Side-chain preferences of a nanobody modelled against a DUF4279 protein

A loop tyrosine, met by both CDR2 and CDR3 of the starting nanobody, was the most distinctive residue of the site studied on this bacterial DUF4279 domain-containing protein. The rest of the site was formed by nearby loop and helix residues. All structures and all changes in binding described here were computed, not measured.

Target sequence: MINMNSRKTLRSSDYEGCEECRVSLLIYLNEYIHPDEVSNILQLEPTKKNIIGTVVTNSLGRTRKITVAGWFLSSEKYVQSKDIRDHLDWLLRKILPSKNGLIQLQNIQGIQMRIECDWWAISTRGPTLWPEQMKIMADLNLECTFNISFYGSKD

Starting nanobody: QGQLVESGGGLVQPGGSLRLSCADAGSSFNILSMGWYRQAPGKERELVARILLGKFILYADFVKGRFTISRDNAKSTLYLQMNSLKPEDTAMYYCAKLNILTKGTLKQYWGQGTRVTVSA

This is the structural model for those sequences.
Amino acid sequence: MINMNSRKTLRSSDYEGCEECRVSLLIYLNEYIHPDEVSNILQLEPTKKNIIGTVVTNSLGRTRKITVAGWFLSSEKYVQSKDIRDHLDWLLRKILPSKNGLIQLQNIQGIQMRIECDWWAISTRGPTLWPEQMKIMADLNLECTFNISFYGSKD
Amino acid sequence: QGQLVESGGGLVQPGGSLRLSCADAGSSFNILSMGWYRQAPGKERELVARILLGKFILYADFVKGRFTISRDNAKSTLYLQMNSLKPEDTAMYYCAKLNILTKGTLKQYWGQGTRVTVSA
Repeated sequence: MINMNSRKTLRSSDYEGCEECRVSLLIYLNEYIHPDEVSNILQLEPTKKNIIGTVVTNSLGRTRKITVAGWFLSSEKYVQSKDIRDHLDWLLRKILPSKNGLIQLQNIQGIQMRIECDWWAISTRGPTLWPEQMKIMADLNLECTFNISFYGSKD
Repeated sequence: QGQLVESGGGLVQPGGSLRLSCADAGSSFNILSMGWYRQAPGKERELVARILLGKFILYADFVKGRFTISRDNAKSTLYLQMNSLKPEDTAMYYCAKLNILTKGTLKQYWGQGTRVTVSA
């Protein structure tokens, strides 16, 4: 059996190399499923939803029309930590009770789900995940994507 | 197309009630959702209410508790109980069924519609 006393990288609220991070559950929908139905199935409210046909305007006044519906739940505004593991714990704790609903949605053609880790780096050191977090994501059949942006070193 | 047949439309005064029915004469297996849509002249078709996975009900915001969707599985019939009708509810009402086909492809079937007129 594997020795479960393996050393782990310790949690740090000021994790080296991170300026800001967040974790999100992203659910992209087909043309038939409305984001509010996802909320009903999961018994969770999203932090953001995209409804097909909605016109959105960015801060520069440019507009675009939403062509893909989406349901998104982000740790932003809920977790104040530079350690991605704190954000991931928050998200996994919220979505784990909804496992059955997540699986139901995954069985519908055209729905895509993943966890996305957004990481704003100030060095080449990247995020750390714990084995139990990876196991939970695997049990929920969720891939994890890292969206990394380099902020640059502060000298 | 001949697999969904709507009925129950008609002319009604504001504040009145109608019950729409949709008989599903076609295949009744692998139904992902059933619902009601409407289209007023010059407007796009819009969702009124639907049942997803046999239990998750969604109503459009304009329904505001006035309409109730239900399904009688034994009769393969979808219903829309419409109460407190308003002139802006005047439209052609369509039944829709979303099936999962043998290759996992989704296919939406529509009825021919039933007209609801709410005269001021």

Residues were numbered sequentially along each chain, without an antibody numbering scheme. On the target, Y32, I33, H34, I108 and Q109 lay in loops, while E37, N40, I41 and Q104 lay in helices. Each round applied mutations to the best nanobody so far, termed the reference, and ranked the variant against it.

Round 1 combined F56Y in CDR2 with T105S in CDR3. F56 had rested against target N40 and I41, and T105 had formed a backbone hydrogen bond with target Q109. The variant's predicted binding was far stronger than that of the start, and it became the reference. Y56 and S105 kept the same contacts, which left the gain unexplained. A tyrosine hydroxyl may suit the polar surroundings of N40, but neither mutation could be credited alone.

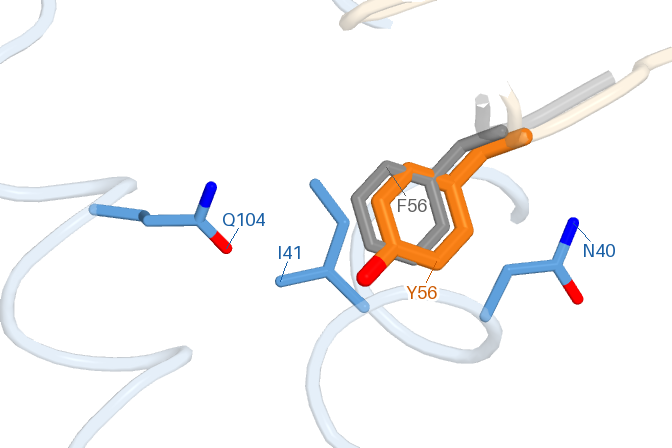
F56Y beside target N40, I41 and Q104, with the old side chain in gray, the new in orange and target residues in blue. The close-ups each come from a single predicted structure, whose polar contacts are dashed; a bond that most other predictions lack is treated as absent in the text.

Round 2 paired L32F in CDR1 with Q108W in CDR3. Binder L32 had lain against target I108, and binder Q108 against target Y32. In the model, the pair seemed highly unfavorable to binding and was discarded. No reliable bound arrangement emerged. One or both aromatic rings may have been too bulky for the space available.

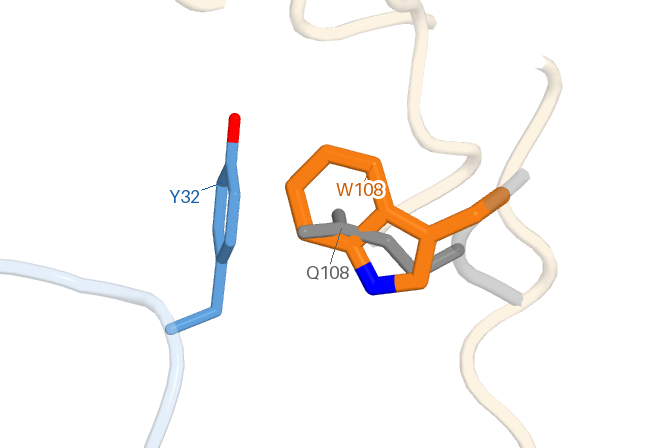
Q108W beside target Y32.

Round 3 introduced M34I in CDR1 and K103D in CDR3, where neither original residue had lasting contact with the target. With these mutations, engagement was predicted to be enhanced, and both were carried forward. I34 and D103 also lacked steady contacts, so the cause was presumably indirect, perhaps altered packing beneath CDR1 or the reversal of charge in CDR3.

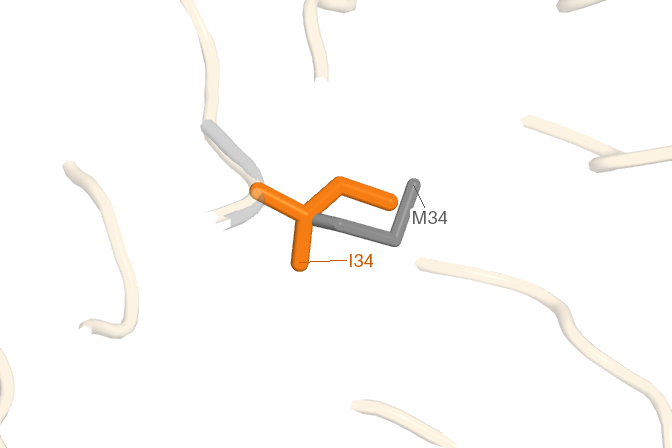
M34I, with no target residue near enough to be drawn.

Round 4 made Y56R and L58Y in CDR2. Y56 had covered target N40 and I41, and L58 had leaned on target H34 and E37. The complex was expected to form far less readily, and the reference stood. The variant could not be placed with confidence. Loss of the ring at 56 and crowding by a rigid ring at 58 were both plausible causes.

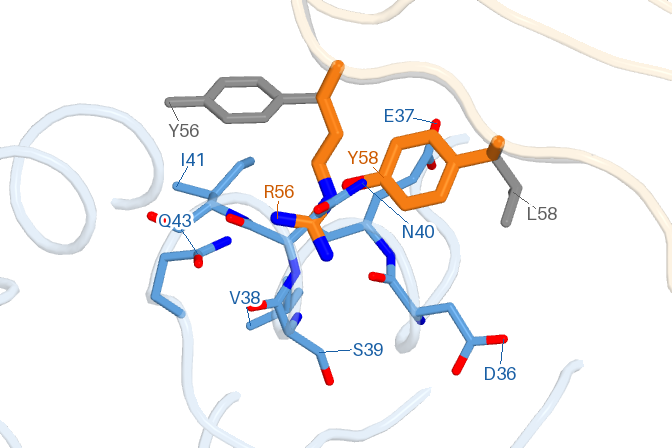
Y56R and L58Y laid onto the earlier design's pose, near target residues including E37, N40 and I41.

Round 5 tested I57K and L58R in CDR2. I57 had only grazed target N40, whereas L58 had sat against target H34 and E37. The computed outcome was essentially flat for binding, and neither mutation was kept. K57 remained marginal, while R58 retained the packing and added a hydrogen bond to H34. The arginine's hydrocarbon stem probably stood in for leucine, and the new bond may only have repaid the cost of shedding water.

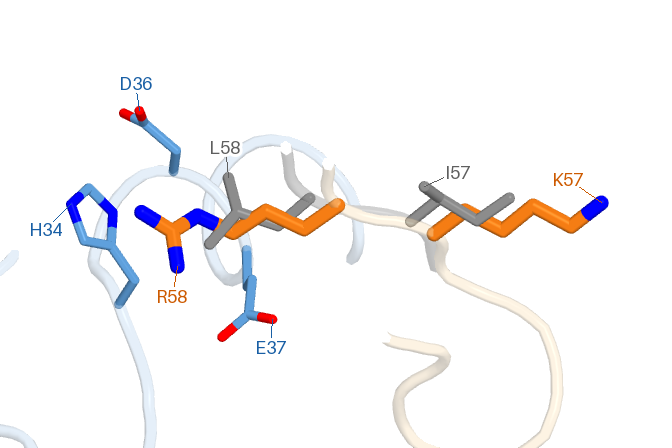
L58R and I57K with target H34, D36 and E37.

Round 6 joined L32Y in CDR1 to L106F in CDR3, replacing leucines that had touched target I108 and target Y32, respectively. Predicted binding was far weaker than that of the reference, which was retained. The model gave no dependable pose. As in round 2, a ring at binder position 32 may have fitted poorly, although each time a second mutation could have been responsible.

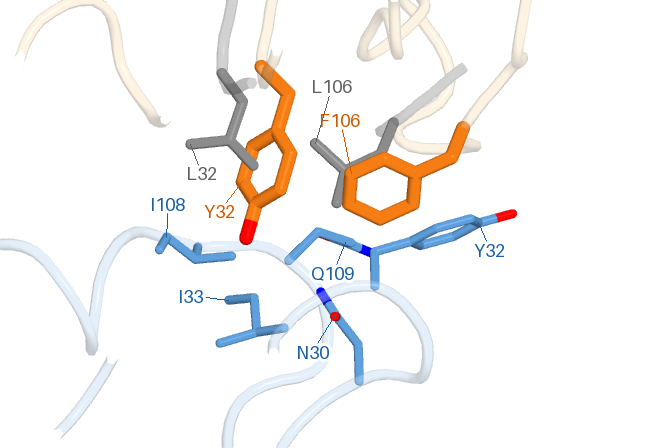
Binder mutations L32Y and L106F among target N30, Y32, I33, I108 and Q109.

Round 7 examined R50Q alone. This CDR2 arginine had formed a salt bridge with target E37 and a hydrogen bond to the backbone of target Y32. The mutation appeared strongly unfavorable to modelled binding and was dropped. No well-defined complex was obtained. Glutamine can donate hydrogen bonds but is shorter and uncharged, which suggested that arginine's reach and charge were needed to hold the target's loop and helix at once.

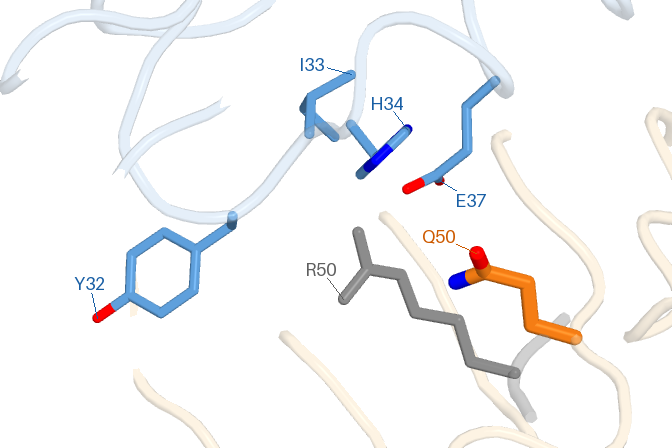
R50Q with target Y32, I33, H34 and E37.

Round 8 made L53S in CDR2, at a leucine that only brushed target I41 and Q104 in the reference of the time. Engagement was predicted to be severely impaired, so leucine stayed. The serine variant had no trustworthy placement, and such light contacts hardly accounted for so large a loss. Leucine may have sheltered the edge of the interface from water or helped to shape CDR2.

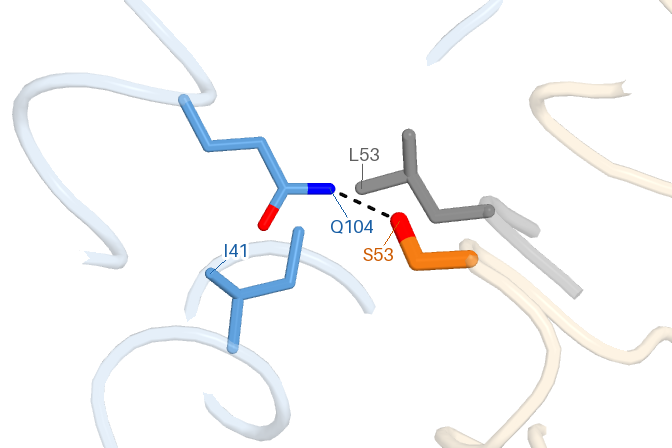
L53S beside target I41 and Q104.

Round 9 coupled Y56V in CDR2 with Q108W in CDR3. The tyrosine had lain over target N40 and I41, and the glutamine against target Y32. The complex was expected to form much less readily, and the pair was set aside. Its geometry remained uncertain. Valine may have covered too little of the helix, but Q108W, shared with round 2, was an equally likely cause.

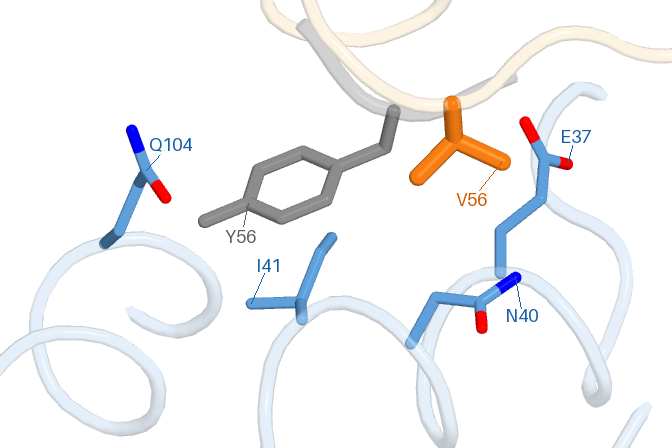
Y56V with target E37, N40, I41 and Q104.

Round 10 applied L98V to a CDR3 residue that adjoined target Y32. Against the reference, the computed outcome was positive for binding, and the variant took its place. V98 still touched Y32, so the gain, attributable here to a single mutation, involved no new partner. Valine is shorter and less flexible than leucine, and may have let the target's ring settle against CDR3 with less strain.

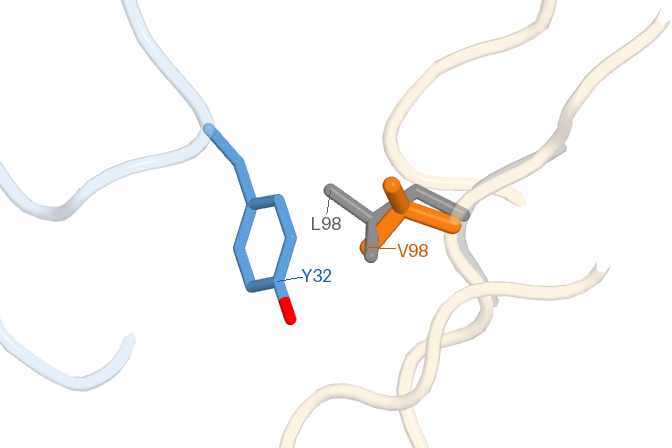
L98V beside target Y32.

Round 11 brought together Y56N in CDR2 and G104D in CDR3. Y56 had spanned target N40 and I41, while G104 had scarcely reached target Q109. Binding was predicted to be much weaker than that of the reference, and neither mutation was adopted. N56 touched I41 but no longer N40, and D104 remained at the fringe of Q109. Reduced coverage of the helix was a likely cause, although replacing a flexible glycine could also have strained CDR3.

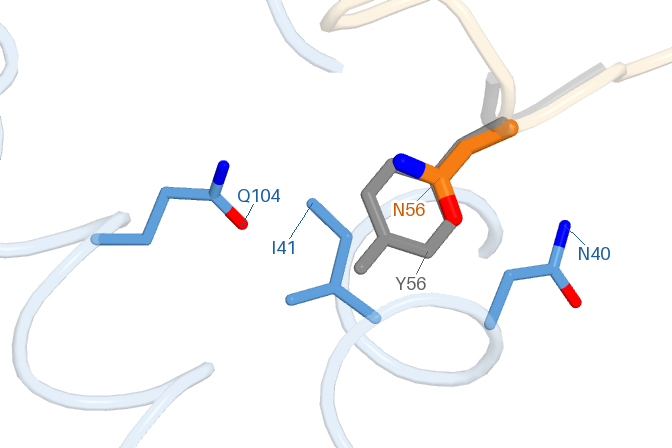
Y56N with target N40, I41 and Q104.

Round 12 comprised L52H in CDR2 and S105I in CDR3. L52 had nestled against target I33 and E37, whereas S105 by now made only glancing contact with target Q109. The combination seemed very unfavorable to computed binding and was rejected. No convincing pose was found. A polar histidine ring may have suited the nonpolar side chain of I33 poorly, though an effect of S105I could not be excluded.

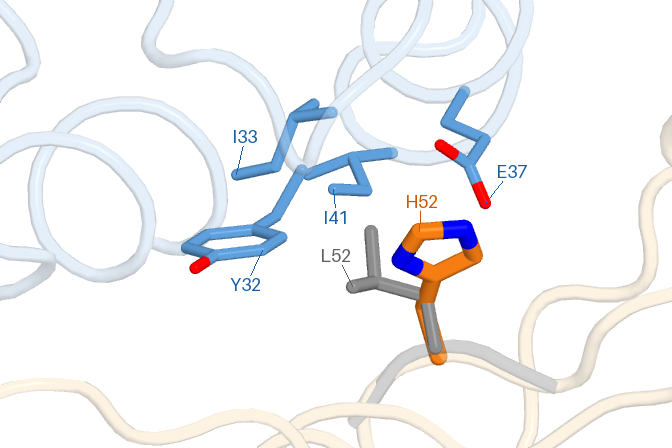
L52H laid onto the earlier design's pose, with target Y32, I33, E37 and I41.

Round 13 made N99V at a CDR3 position with no persistent target contact. Engagement was predicted to be roughly preserved, and the reference was left unchanged. V99 found no steady partner either. Exchanging a polar side chain for a nonpolar one probably mattered little because this position, unlike its neighbor 98, lay outside the interface.

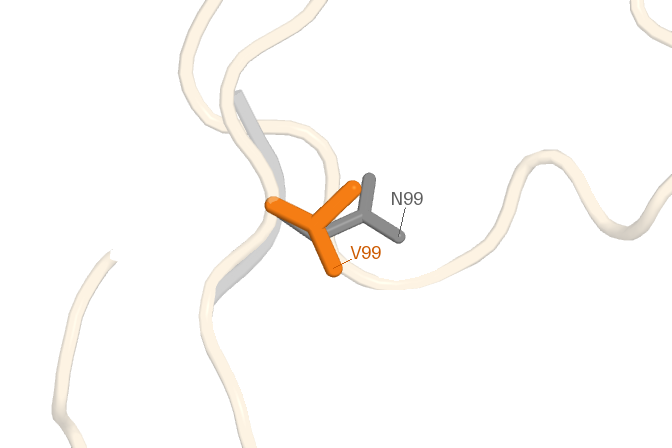
N99V, with no target residue close enough to be shown.

Round 14 combined R50L in CDR2 with Q108I in CDR3. R50 had bonded to target E37 and the backbone of target Y32, and Q108 had rested on that same tyrosine. The complex was expected to form far less readily, and both mutations were discarded. The nanobody could not be positioned reliably. Leucine can make neither of the arginine's polar bonds, so in light of round 7, R50L was probably sufficient to explain the loss.

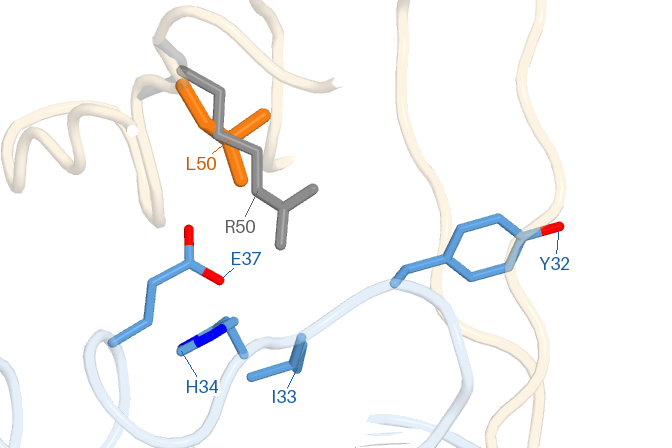
R50L laid onto the earlier design's pose, with target Y32, I33, H34 and E37.

Round 15 tested L58N, replacing the CDR2 leucine that abutted target H34 and E37. The computed outcome was negative for binding, and L58 was retained. N58 stayed against E37 and hydrogen-bonded to target N40 but lost H34, while binder Y56 gained a hydrogen bond to target Q104. The new bonds apparently did not make up for the packing against H34, which both leucine and arginine had supplied.

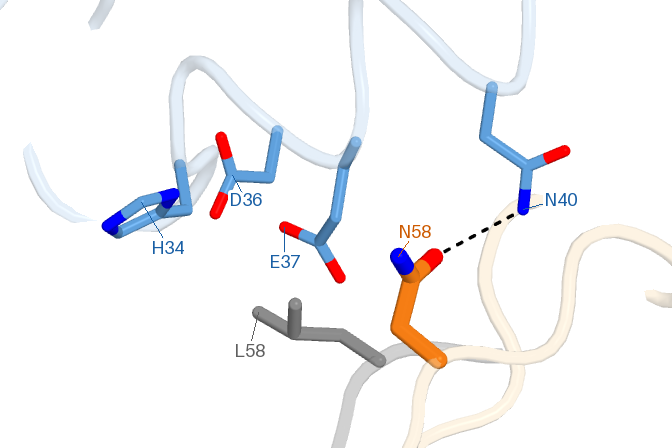
L58N with target H34, D36, E37 and N40.

Round 16 paired Y56T in CDR2 with S105Y in CDR3. Y56 had sat on target N40 and I41, and S105 had just skimmed target Q109. The variant's modelled binding was far weaker than that of the reference, and it was not kept. T56 still met N40 and I41, and Y105 made a backbone hydrogen bond with Q109, so the contacts offered no explanation. Threonine may have buried less surface than a ring, or tyrosine may have been too large at 105.

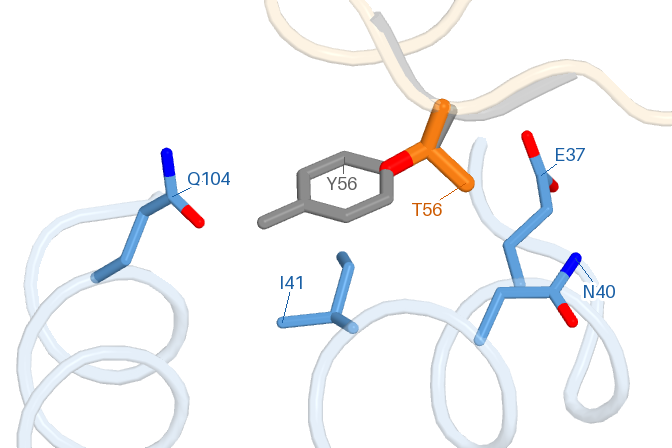
Y56T with target E37, N40, I41 and Q104.

Round 17 introduced L53E in CDR2 and S105N in CDR3. In this reference L53 lay against target Q104, and S105 lightly touched target Q109. The pair seemed unfavorable to predicted binding, and the reference stood. E53 kept the contact with Q104, N105 hydrogen-bonded to Q109, and binder L106 gained a backbone hydrogen bond to Q109. The cost of partly burying a charge at 53 may have outweighed these bonds, although the mutations were not tested separately.

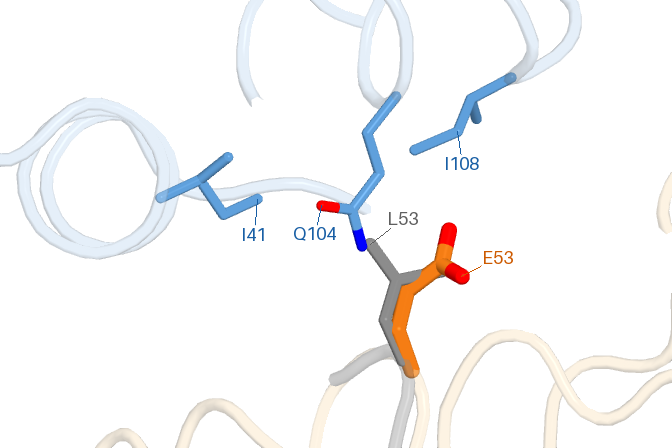
L53E with target I41, Q104 and I108.

The best design overall was therefore the variant from round 10, which carried M34I, F56Y, L98V, K103D and T105S. Its predicted binding was far stronger than that of the start, and its interface was modelled with confidence.

Final nanobody: QGQLVESGGGLVQPGGSLRLSCADAGSSFNILSIGWYRQAPGKERELVARILLGKYILYADFVKGRFTISRDNAKSTLYLQMNSLKPEDTAMYYCAKVNILTDGSLKQYWGQGTRVTVSA

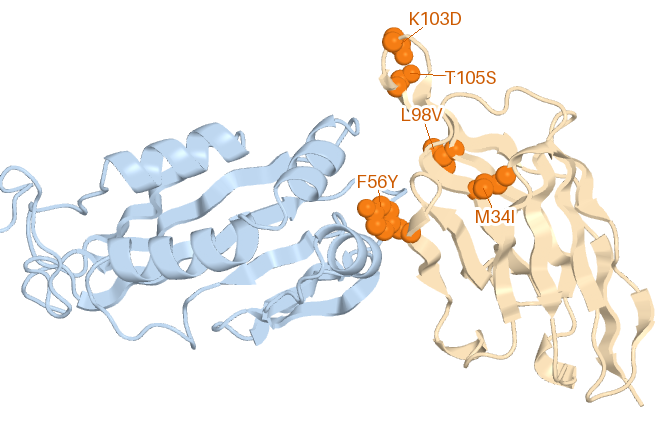
The whole final complex, with the target in pale blue, the nanobody in pale orange and the side chains that differ from the start as orange spheres.

Taken together, the predictions favored a binder that held target Y32 with CDR3 and covered the adjoining helix with CDR2. The clearest requirement was arginine at 50, long and charged enough to link target E37 with the backbone of Y32. Around that tyrosine, the preferred binder residues were V98, L106 and Q108, with valine ranking above leucine at 98 in a direct comparison. Elsewhere, the predictions favored leucine at 52 against target I33 and E37, leucine at 53 beside target Q104, and leucine at 32 against target I108. Position 56 did best with an aromatic ring over target N40 and I41, although it was never varied alone. Position 58 appeared to need an aliphatic stretch that reached target H34, supplied by leucine or about as well by arginine.

The predictions argued against removing R50 and against small polar residues at 53 or 58. Less certainly, because those mutations came in pairs, they also disfavored aromatic rings at binder positions 32, 58, 106 and 108, histidine at 52, a negative charge at 53 and side chains larger than serine at 105. No variant that gained hydrogen bonds ranked above its reference, which suggested that close, uncrowded packing around the existing salt bridge mattered more at this site than additional polar contacts.